# Side-chain edits to a minibinder against the Streptomyces E9imm peptide

The binder covered a mixed surface of helices and loops on the E9imm peptide from Streptomyces. A helical stretch of the target offered small and charged side chains, a loop presented a proline and a histidine, and a tyrosine, a tryptophan and a phenylalanine formed an aromatic patch.

Target sequence: MTREEAVRLVQQLMDSSITDEAETSATLDALRVGLGCPHISGYIYWDFTPELTAEKVVARALAYKPIAL

Starting binder, 90 residues: MRNMLIEEVEQNREGLNYLETMVAELAKAGQTKRAARNQKKLDEDRQKHDETVNALKNAIASGEEDLTKYSKMLAALLLSMASVKKEIMN

The predicted pose of the binder on its target:
């Protein structure tokens, strides 16, 4: 998954262009795997920053560091 | 898949808690009807969340391999809660 593809998918979710539950679930799963971030849905839906953009969401997801074991 | 679903459950729980604080702020600002309407929707979403969590726990305990229906149930809940967020932020 390219950064540009990830931004496009996140933008579609943020714009409410995807309203089907199965499509939403599949899109979020693709983003979690493609960006390596399990928190992507929270970054999209539970960040209330007024200037939030799809680019910022993807950048945050790519910066995610899993907890070291 | 089960670790990703567990993370989604936790994120949705945190989202419900956060939306509840936003609804309380509407009430403090004197928007009591708007706050009551959104609180009713959040109560319904929390009940559905609890039901989904219980079903997911039972599926995991029984060794169910395909958890796709629970992912769809969580996505449906997420979309319902997102509509509350959108209404509050207008």
């Amino acid at each position: 998954m390219t950064r540009e593809e990830a931004v496009r998918l996140v933008q579609q979710l943020m714009d409410s262009s995807i309203t089907d539950e199965a499509e939403t679930s599949a899109t979020l799963d693709a983003l979690r795997v493609g960006l390596g971030c399990p928190h992507i849905s929270g970054y999209i839906y539970w960040d209330f920053t007024p200037e939030l953009t799809a680019e910022k969401v993807v950048a945050r997801a790519l910066a995610y560091k899993p907890i070291a074991l | 898949m089960r670790n990703m679903l567990i993370e989604e459950v936790e994120q949705n729980r945190e989202g419900l808690n956060y939306l509840e604080t936003m609804v309380a702020e509407l009430a403090k600002a004197g928007q009591t009807k708007r706050a009551a309407r959104n609180q009713k929707k959040l109560d319904e979403d929390r009940q559905k969340h609890d039901e989904t969590v219980n079903a997911l726990k039972n599926a995991i305990a029984s060794g169910e391999e395909d958890l796709t229906k629970y992912s769809k149930m969580l996505a449906a809940l997420l979309l319902s809660m997102a509509s509350v967020k959108k209404e509050i932020m207008n």

The binder's first helix ran from target R32, past the P38 and H39 loop, to W46 and F48. Its third helix lay against target E21, A22, T24 and S25 and continued over the aromatic patch of Y45, W46 and F48. All structures and effects on binding described here were computed, and none was measured.

## Y18K+K72I

The design with Y18K+K72I was predicted to bind much more tightly than the start. Binder Y18 had rested against target F48; lysine kept that contact and added a hydrogen bond to the backbone of target W46. On the third helix, K72 had touched target A22, whereas isoleucine covered E21 as well. Binder Q11 also traded its hydrogen bond to target H39 for one from its own backbone to target W46. Either the new polar contacts or the broader nonpolar packing could have contributed. Both edits were carried forward as the running best.

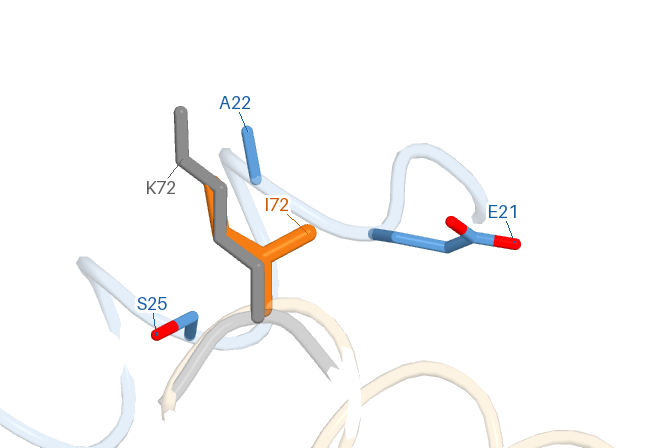
K72I beside target E21, A22 and S25, with the old side chain in gray, the new one in orange and target residues in blue. Only one of the repeated predictions is pictured each time, with dashes for its possible hydrogen bonds; some don't hold up in repeat predictions, and the text doesn't count them.

## E7W+L78W

Predicted affinity fell sharply with E7W+L78W. On the first helix, W7 still touched target H39 but lost the glutamate's hydrogen bond to it and the contact with P38. Binder L78 had sat against target Y45 and W46, and tryptophan reached L28 and S41 too. Meanwhile, binder Q11 and K18 lost hydrogen bonds to the target, suggesting that the added bulk unsettled the first helix.

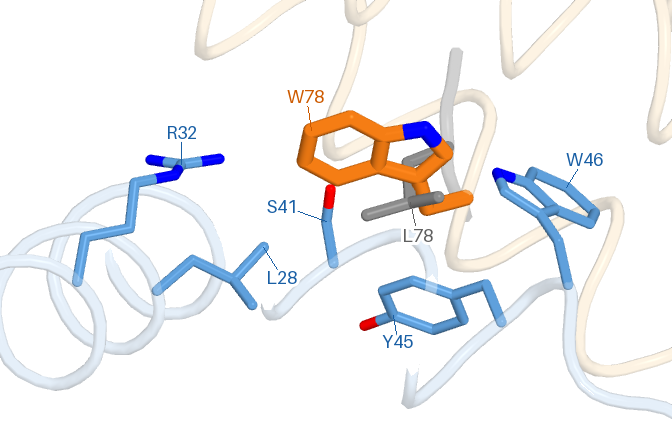
L78W among target L28, R32, S41, Y45 and W46.

## E7T+L79S

E7T+L79S brought a large predicted loss. Threonine at position 7 retained target P38 but let go of H39. On the third helix, L79 had packed against target E21 and T24, while the small, polar serine found no lasting partner. Uncovering that patch was a plausible cost, though it could not be separated from the change at position 7.

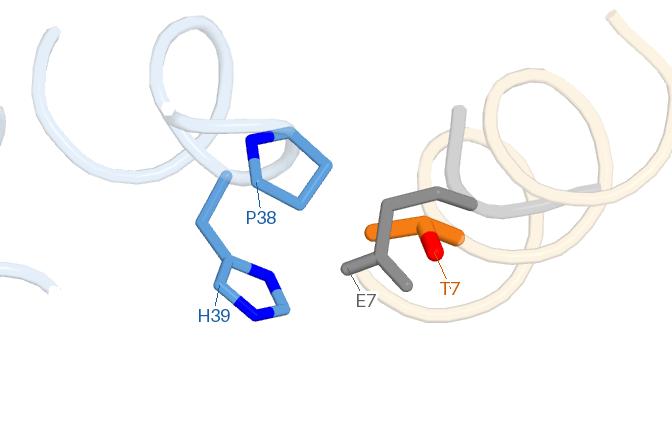
E7T next to target P38 and H39.

## E7T+G15M

The predicted effect of E7T+G15M was negative. T7 only grazed target P38 and H39. Binder G15, on the first helix, had scarcely reached target W46, and methionine lay against both W46 and F48. Although methionine generally suits aromatic neighbors, its arrival coincided with the loss of hydrogen bonds from binder Q11 to target G42 and W46, and from binder K18 to W46.

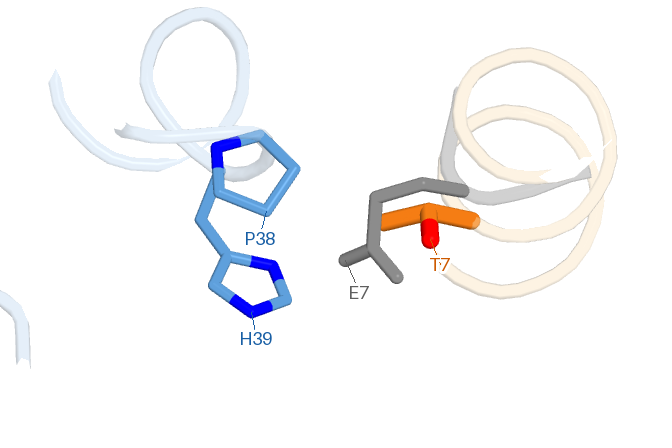
The E7T edit, with target P38 and H39 drawn.

## E7M+L79Y

E7M+L79Y was expected to reduce affinity greatly. M7 kept target P38 and gave up H39. Tyrosine at position 79 left target E21, packed against I18 and T24, and hydrogen-bonded to T24 and the I18 backbone. Binder Q11 gained a bond to target S41, but both it and binder K85 lost contacts with target W46. The ring's new partners apparently did not make up for what was displaced.

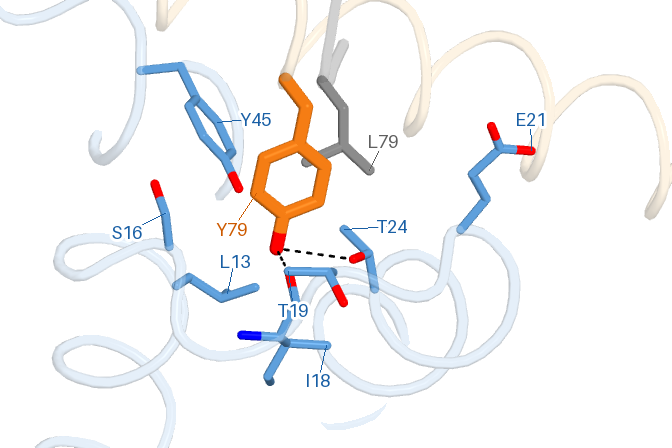
L79Y with nearby target residues, including I18, T19, E21 and T24.

## K18H+S71R

With K18H+S71R, the binder was predicted to bind more weakly. Histidine stayed against target F48 without the lysine's bond to the W46 backbone. On the third helix, S71 had hydrogen-bonded to target S25, and arginine formed a salt bridge with D29 instead. A long, flexible side chain pays a price for being held still, which may have limited the value of that charge pair.

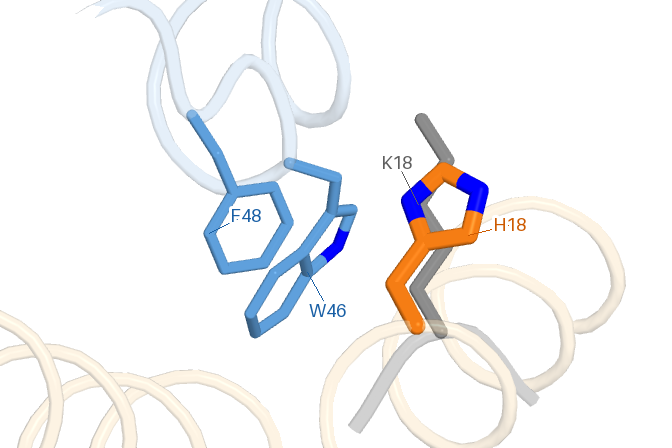
K18H alongside target W46 and F48.

## E7L+L79Y

A steep drop in predicted affinity followed E7L+L79Y. Leucine at position 7 preserved packing with target P38 and H39 but could not supply the glutamate's hydrogen bond. Y79 touched target T19 in place of E21 and T24, and binder Q11 and K85 again lost contacts with target W46. Tyrosine had settled differently in the two designs, hinting that it fitted this site poorly.

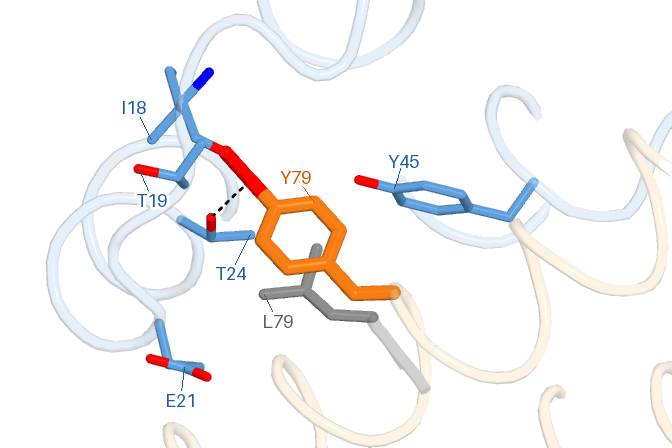
L79Y near target I18, T19, E21, T24 and Y45.

## L78R

On its own, L78R had a strongly negative predicted effect. Arginine kept target Y45 and reached L28 but lost W46. Farther along the helix, binder S71 lost its bond to target S25, and I72 came away from target E21 and A22. This single edit suggested that a long, charged side chain was ill suited to the leucine's nonpolar surroundings and disturbed the seating of the third helix.

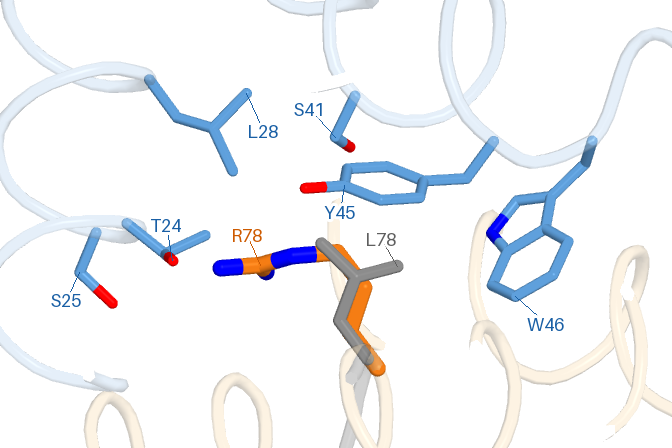
L78R amid target T24, S25, L28, S41, Y45 and W46.

## E7A+Q11D

Predicted affinity rose with E7A+Q11D. Alanine kept only the contact with target P38. One turn along the first helix, Q11 had bonded to the backbone of target G42; aspartate packed against H39 and G42, hydrogen-bonded to H39 and retained the backbone bond to target W46. In effect, the carboxylate facing the histidine moved from position 7 to position 11, where a short side chain may have held it better. Neither edit was tested alone, and both joined the running best.

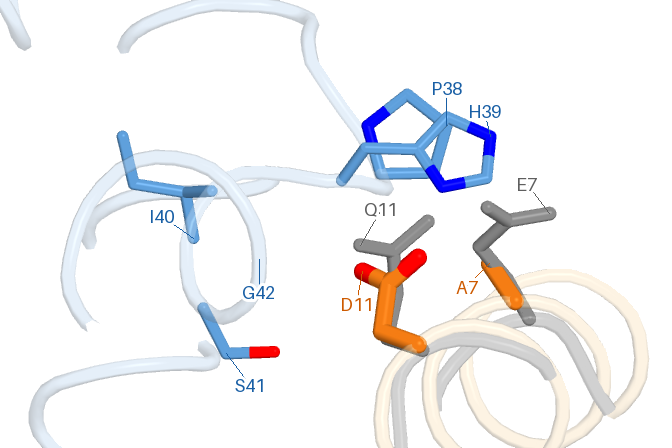
E7A+Q11D facing target P38, H39, I40, S41 and G42.

## L79H+K85M

L79H+K85M was predicted to weaken binding relative to the new running best. Histidine maintained the leucine's contacts, reached target T19 and hydrogen-bonded to T24. Near the end of the third helix, K85 had lain against target W46 and F48 while bonding to the Y45 backbone. Methionine retained only F48, plausibly because it resembled the lysine's hydrocarbon stem but lacked its hydrogen-bonding tip.

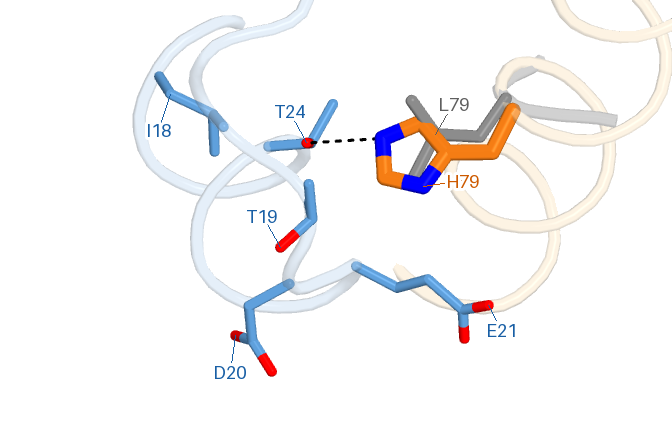
L79H beside target I18, T19, D20, E21 and T24.

## D11N+L78Y

The D11N+L78Y design was predicted to bind far more weakly. Neutral asparagine bonded to target S41 and lost the aspartate's contacts with H39, G42 and W46. Y78, like the earlier tryptophan, added target L28 and S41 to the leucine's partners. Crowding at position 78 and a looser hold on the histidine loop were both reasonable explanations.

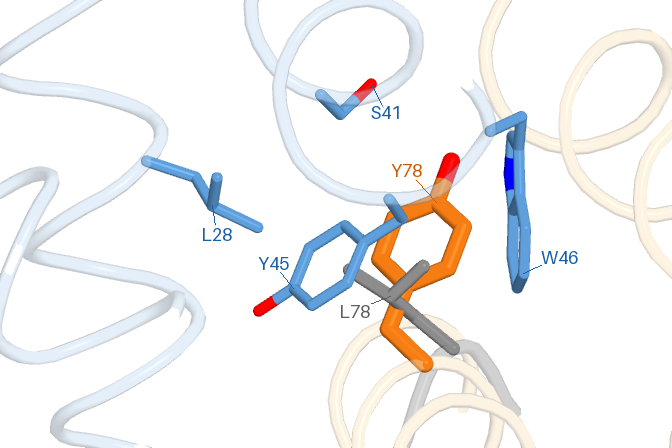
L78Y with target L28, S41, Y45 and W46.

## I72R+K85L

I72R+K85L produced a predicted loss. Arginine touched target A22 but no longer E21, and binder A75 slipped off target T24. Leucine at position 85 preserved the packing with target W46 and F48 but not the bond to the Y45 backbone. As with methionine, this was consistent with a useful role for the lysine's amino group, although the accompanying edit left that uncertain.

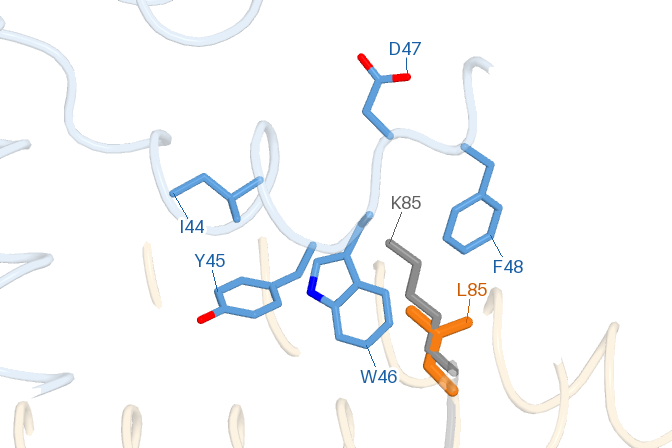
K85L against target I44, Y45, W46, D47 and F48.

## L78M+L79F

Predicted affinity fell with L78M+L79F. Methionine held target Y45 but exchanged W46 for L28, while phenylalanine kept the leucine's partners, target E21 and T24. Binder S71 and I72 lost their contacts with the target helix, as they had with L78R. Both replacements were hydrophobic, so shape probably mattered at this leucine pair in addition to polarity.

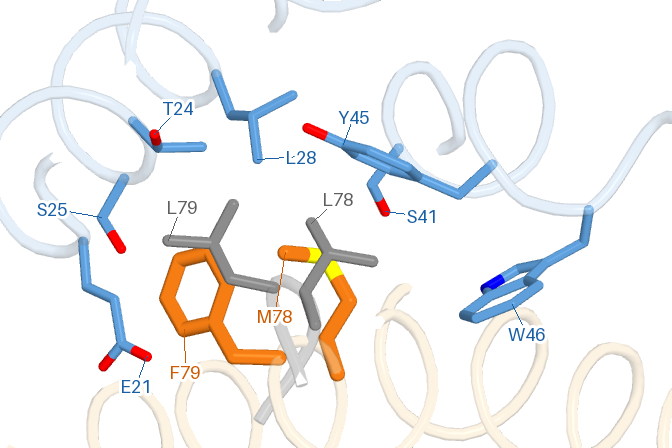
L78M+L79F with target residues including E21, T24, L28, Y45 and W46.

## K18L

K18L left predicted affinity about the same. Leucine lay against target F48, as lysine had, without the hydrogen bond to the W46 backbone. That bond therefore seemed dispensable, or leucine's packing compensated for it, which cautioned against crediting it for the predicted gain of Y18K+K72I. The running best kept K18.

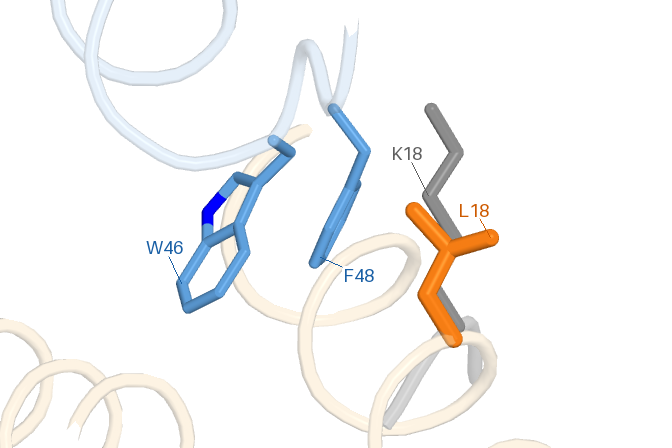
K18L next to target W46 and F48.

## E8D+L79V

E8D+L79V was expected to cut affinity substantially. On the first helix, E8 had formed a salt bridge with target R32 and a hydrogen bond with S41; aspartate held R32 alone. Valine lost the leucine's packing on target E21 and merely brushed T19 and T24. Each edit preserved chemical character while shortening the side chain, pointing to reach as the likely problem.

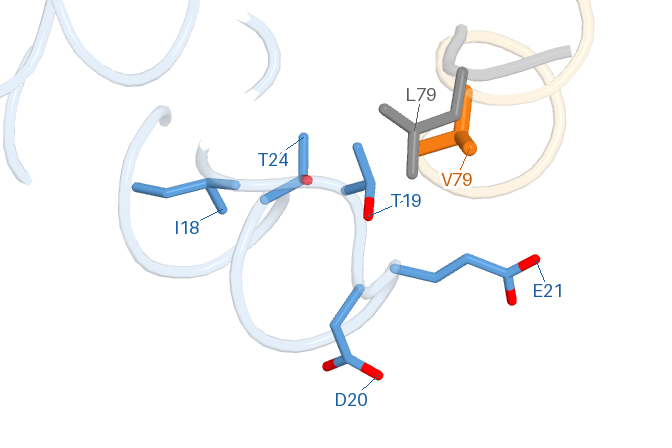
L79V near target I18, T19, D20, E21 and T24.

## A7T+K85P

The predicted effect of A7T+K85P was strongly negative. Threonine added target H39 to the alanine's P38 contact, while binder D11 stopped packing against H39 and G42. Proline retained target F48 but lost W46 and the bond to Y45, and it may also have strained the helix. New hydrogen bonds, from binder N12 to target W46 and binder K86 to target S16, evidently did not compensate.

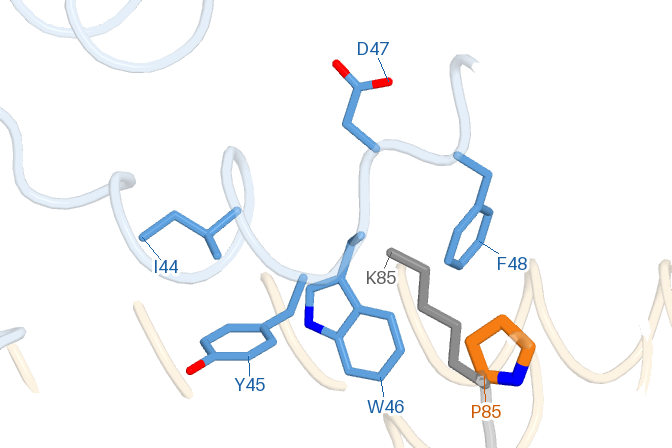
K85P beside target I44, Y45, W46, D47 and F48.

## S71H+L79N

Much weaker binding was predicted for S71H+L79N. Histidine lost the serine's bond to target S25 and only skimmed S25 and D29, and neighboring binder I72 lost target E21. Asparagine replaced the leucine's packing with a hydrogen bond to the backbone of target T19. A polar contact seemed a poor exchange for nonpolar cover at position 79, though the edits were not separated.

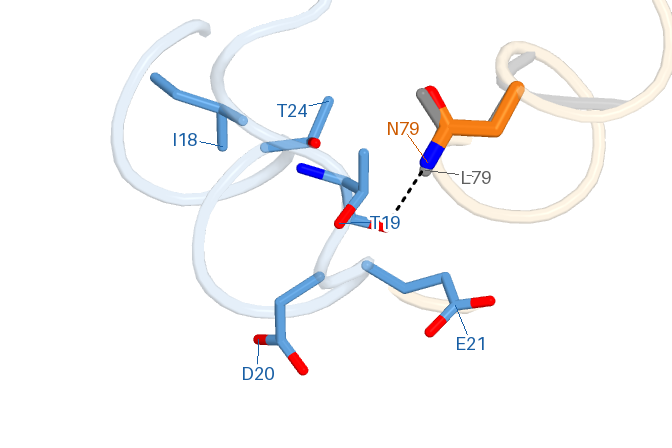
L79N with target I18, T19, D20, E21 and T24.

## E8R

E8R alone lowered predicted affinity. Reversing the charge removed the salt bridge to target R32 and the hydrogen bond to S41. Arginine paired with target D29 instead, and binder D11 picked up the bond to S41. The salt bridges did not appear interchangeable, perhaps because the edit also put a positive charge near target R32.

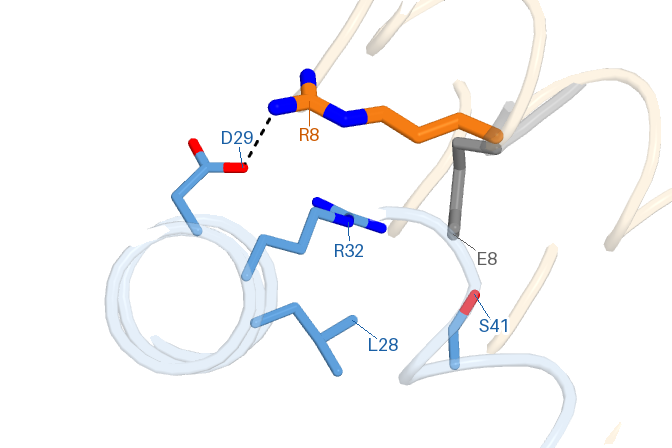
E8R among target L28, D29, R32 and S41.

## N12L

N12L was expected to enhance affinity. The asparagine, on the first helix, had made no consistent contact with the target, whereas leucine packed against target W46. Binder L19 also regained target F48, while I72 lost target E21. A nonpolar side chain against the tryptophan ring was the likely source of the predicted gain, and the edit was kept.

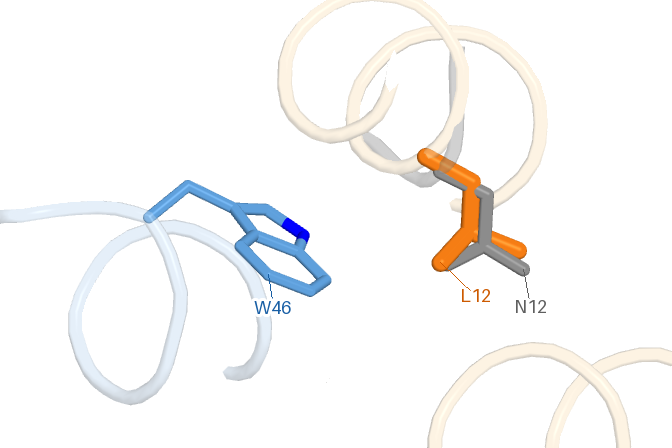
N12L beside target W46.

## E7A+Q11D+N12L+Y18K+K72I

The best design overall combined these five edits. It was predicted to bind much more tightly than the start, and its interface was modelled with confidence.

Final sequence: MRNMLIAEVEDLREGLNKLETMVAELAKAGQTKRAARNQKKLDEDRQKHDETVNALKNAIASGEEDLTKYSIMLAALLLSMASVKKEIMN

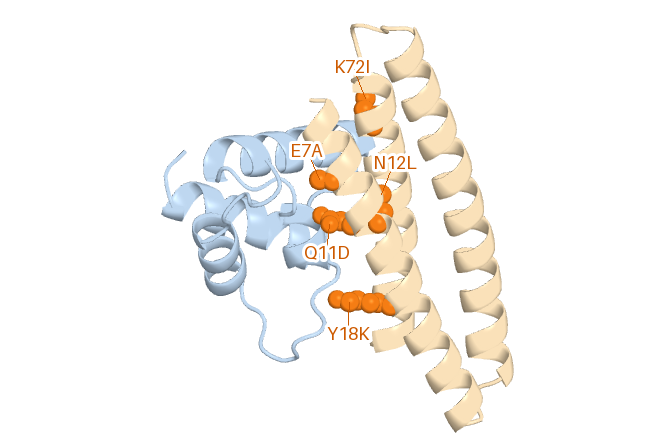
The whole final complex, with the target in pale blue, the binder in pale orange and side chains that differ from the start as orange spheres.

## What this target wants from a binder

The predictions favored aliphatic cover over target Y45, W46 and F48, supplied by binder L12, L19, M22, L78, M81, A82 and M89. Single edits supported leucine over asparagine at position 12 and over arginine at 78. Position 18 accepted lysine or leucine. At 85, the favored residue was lysine, which combined aromatic contacts with a bond to the target backbone, though its replacements all came with other edits.

On the polar side, the predictions favored binder E8, long enough to reach target R32 and S41, and the pairing of a small A7 with an acidic D11 at target P38 and H39. Along the target helix from E21 to S25, they favored a small polar S71, nonpolar I72 and L79, with A75 and A76 unchanged between them. Every design that replaced L79 lost predicted affinity, although each also carried a second edit.

The changes to avoid, by these predictions, were a positive charge at binder position 8 or 78, aromatic bulk at 78 or 79, short or polar side chains at 79, and proline at 85. Added contacts often accompanied a predicted loss when existing ones were displaced, so the pattern favored filling unused space while keeping both helices seated.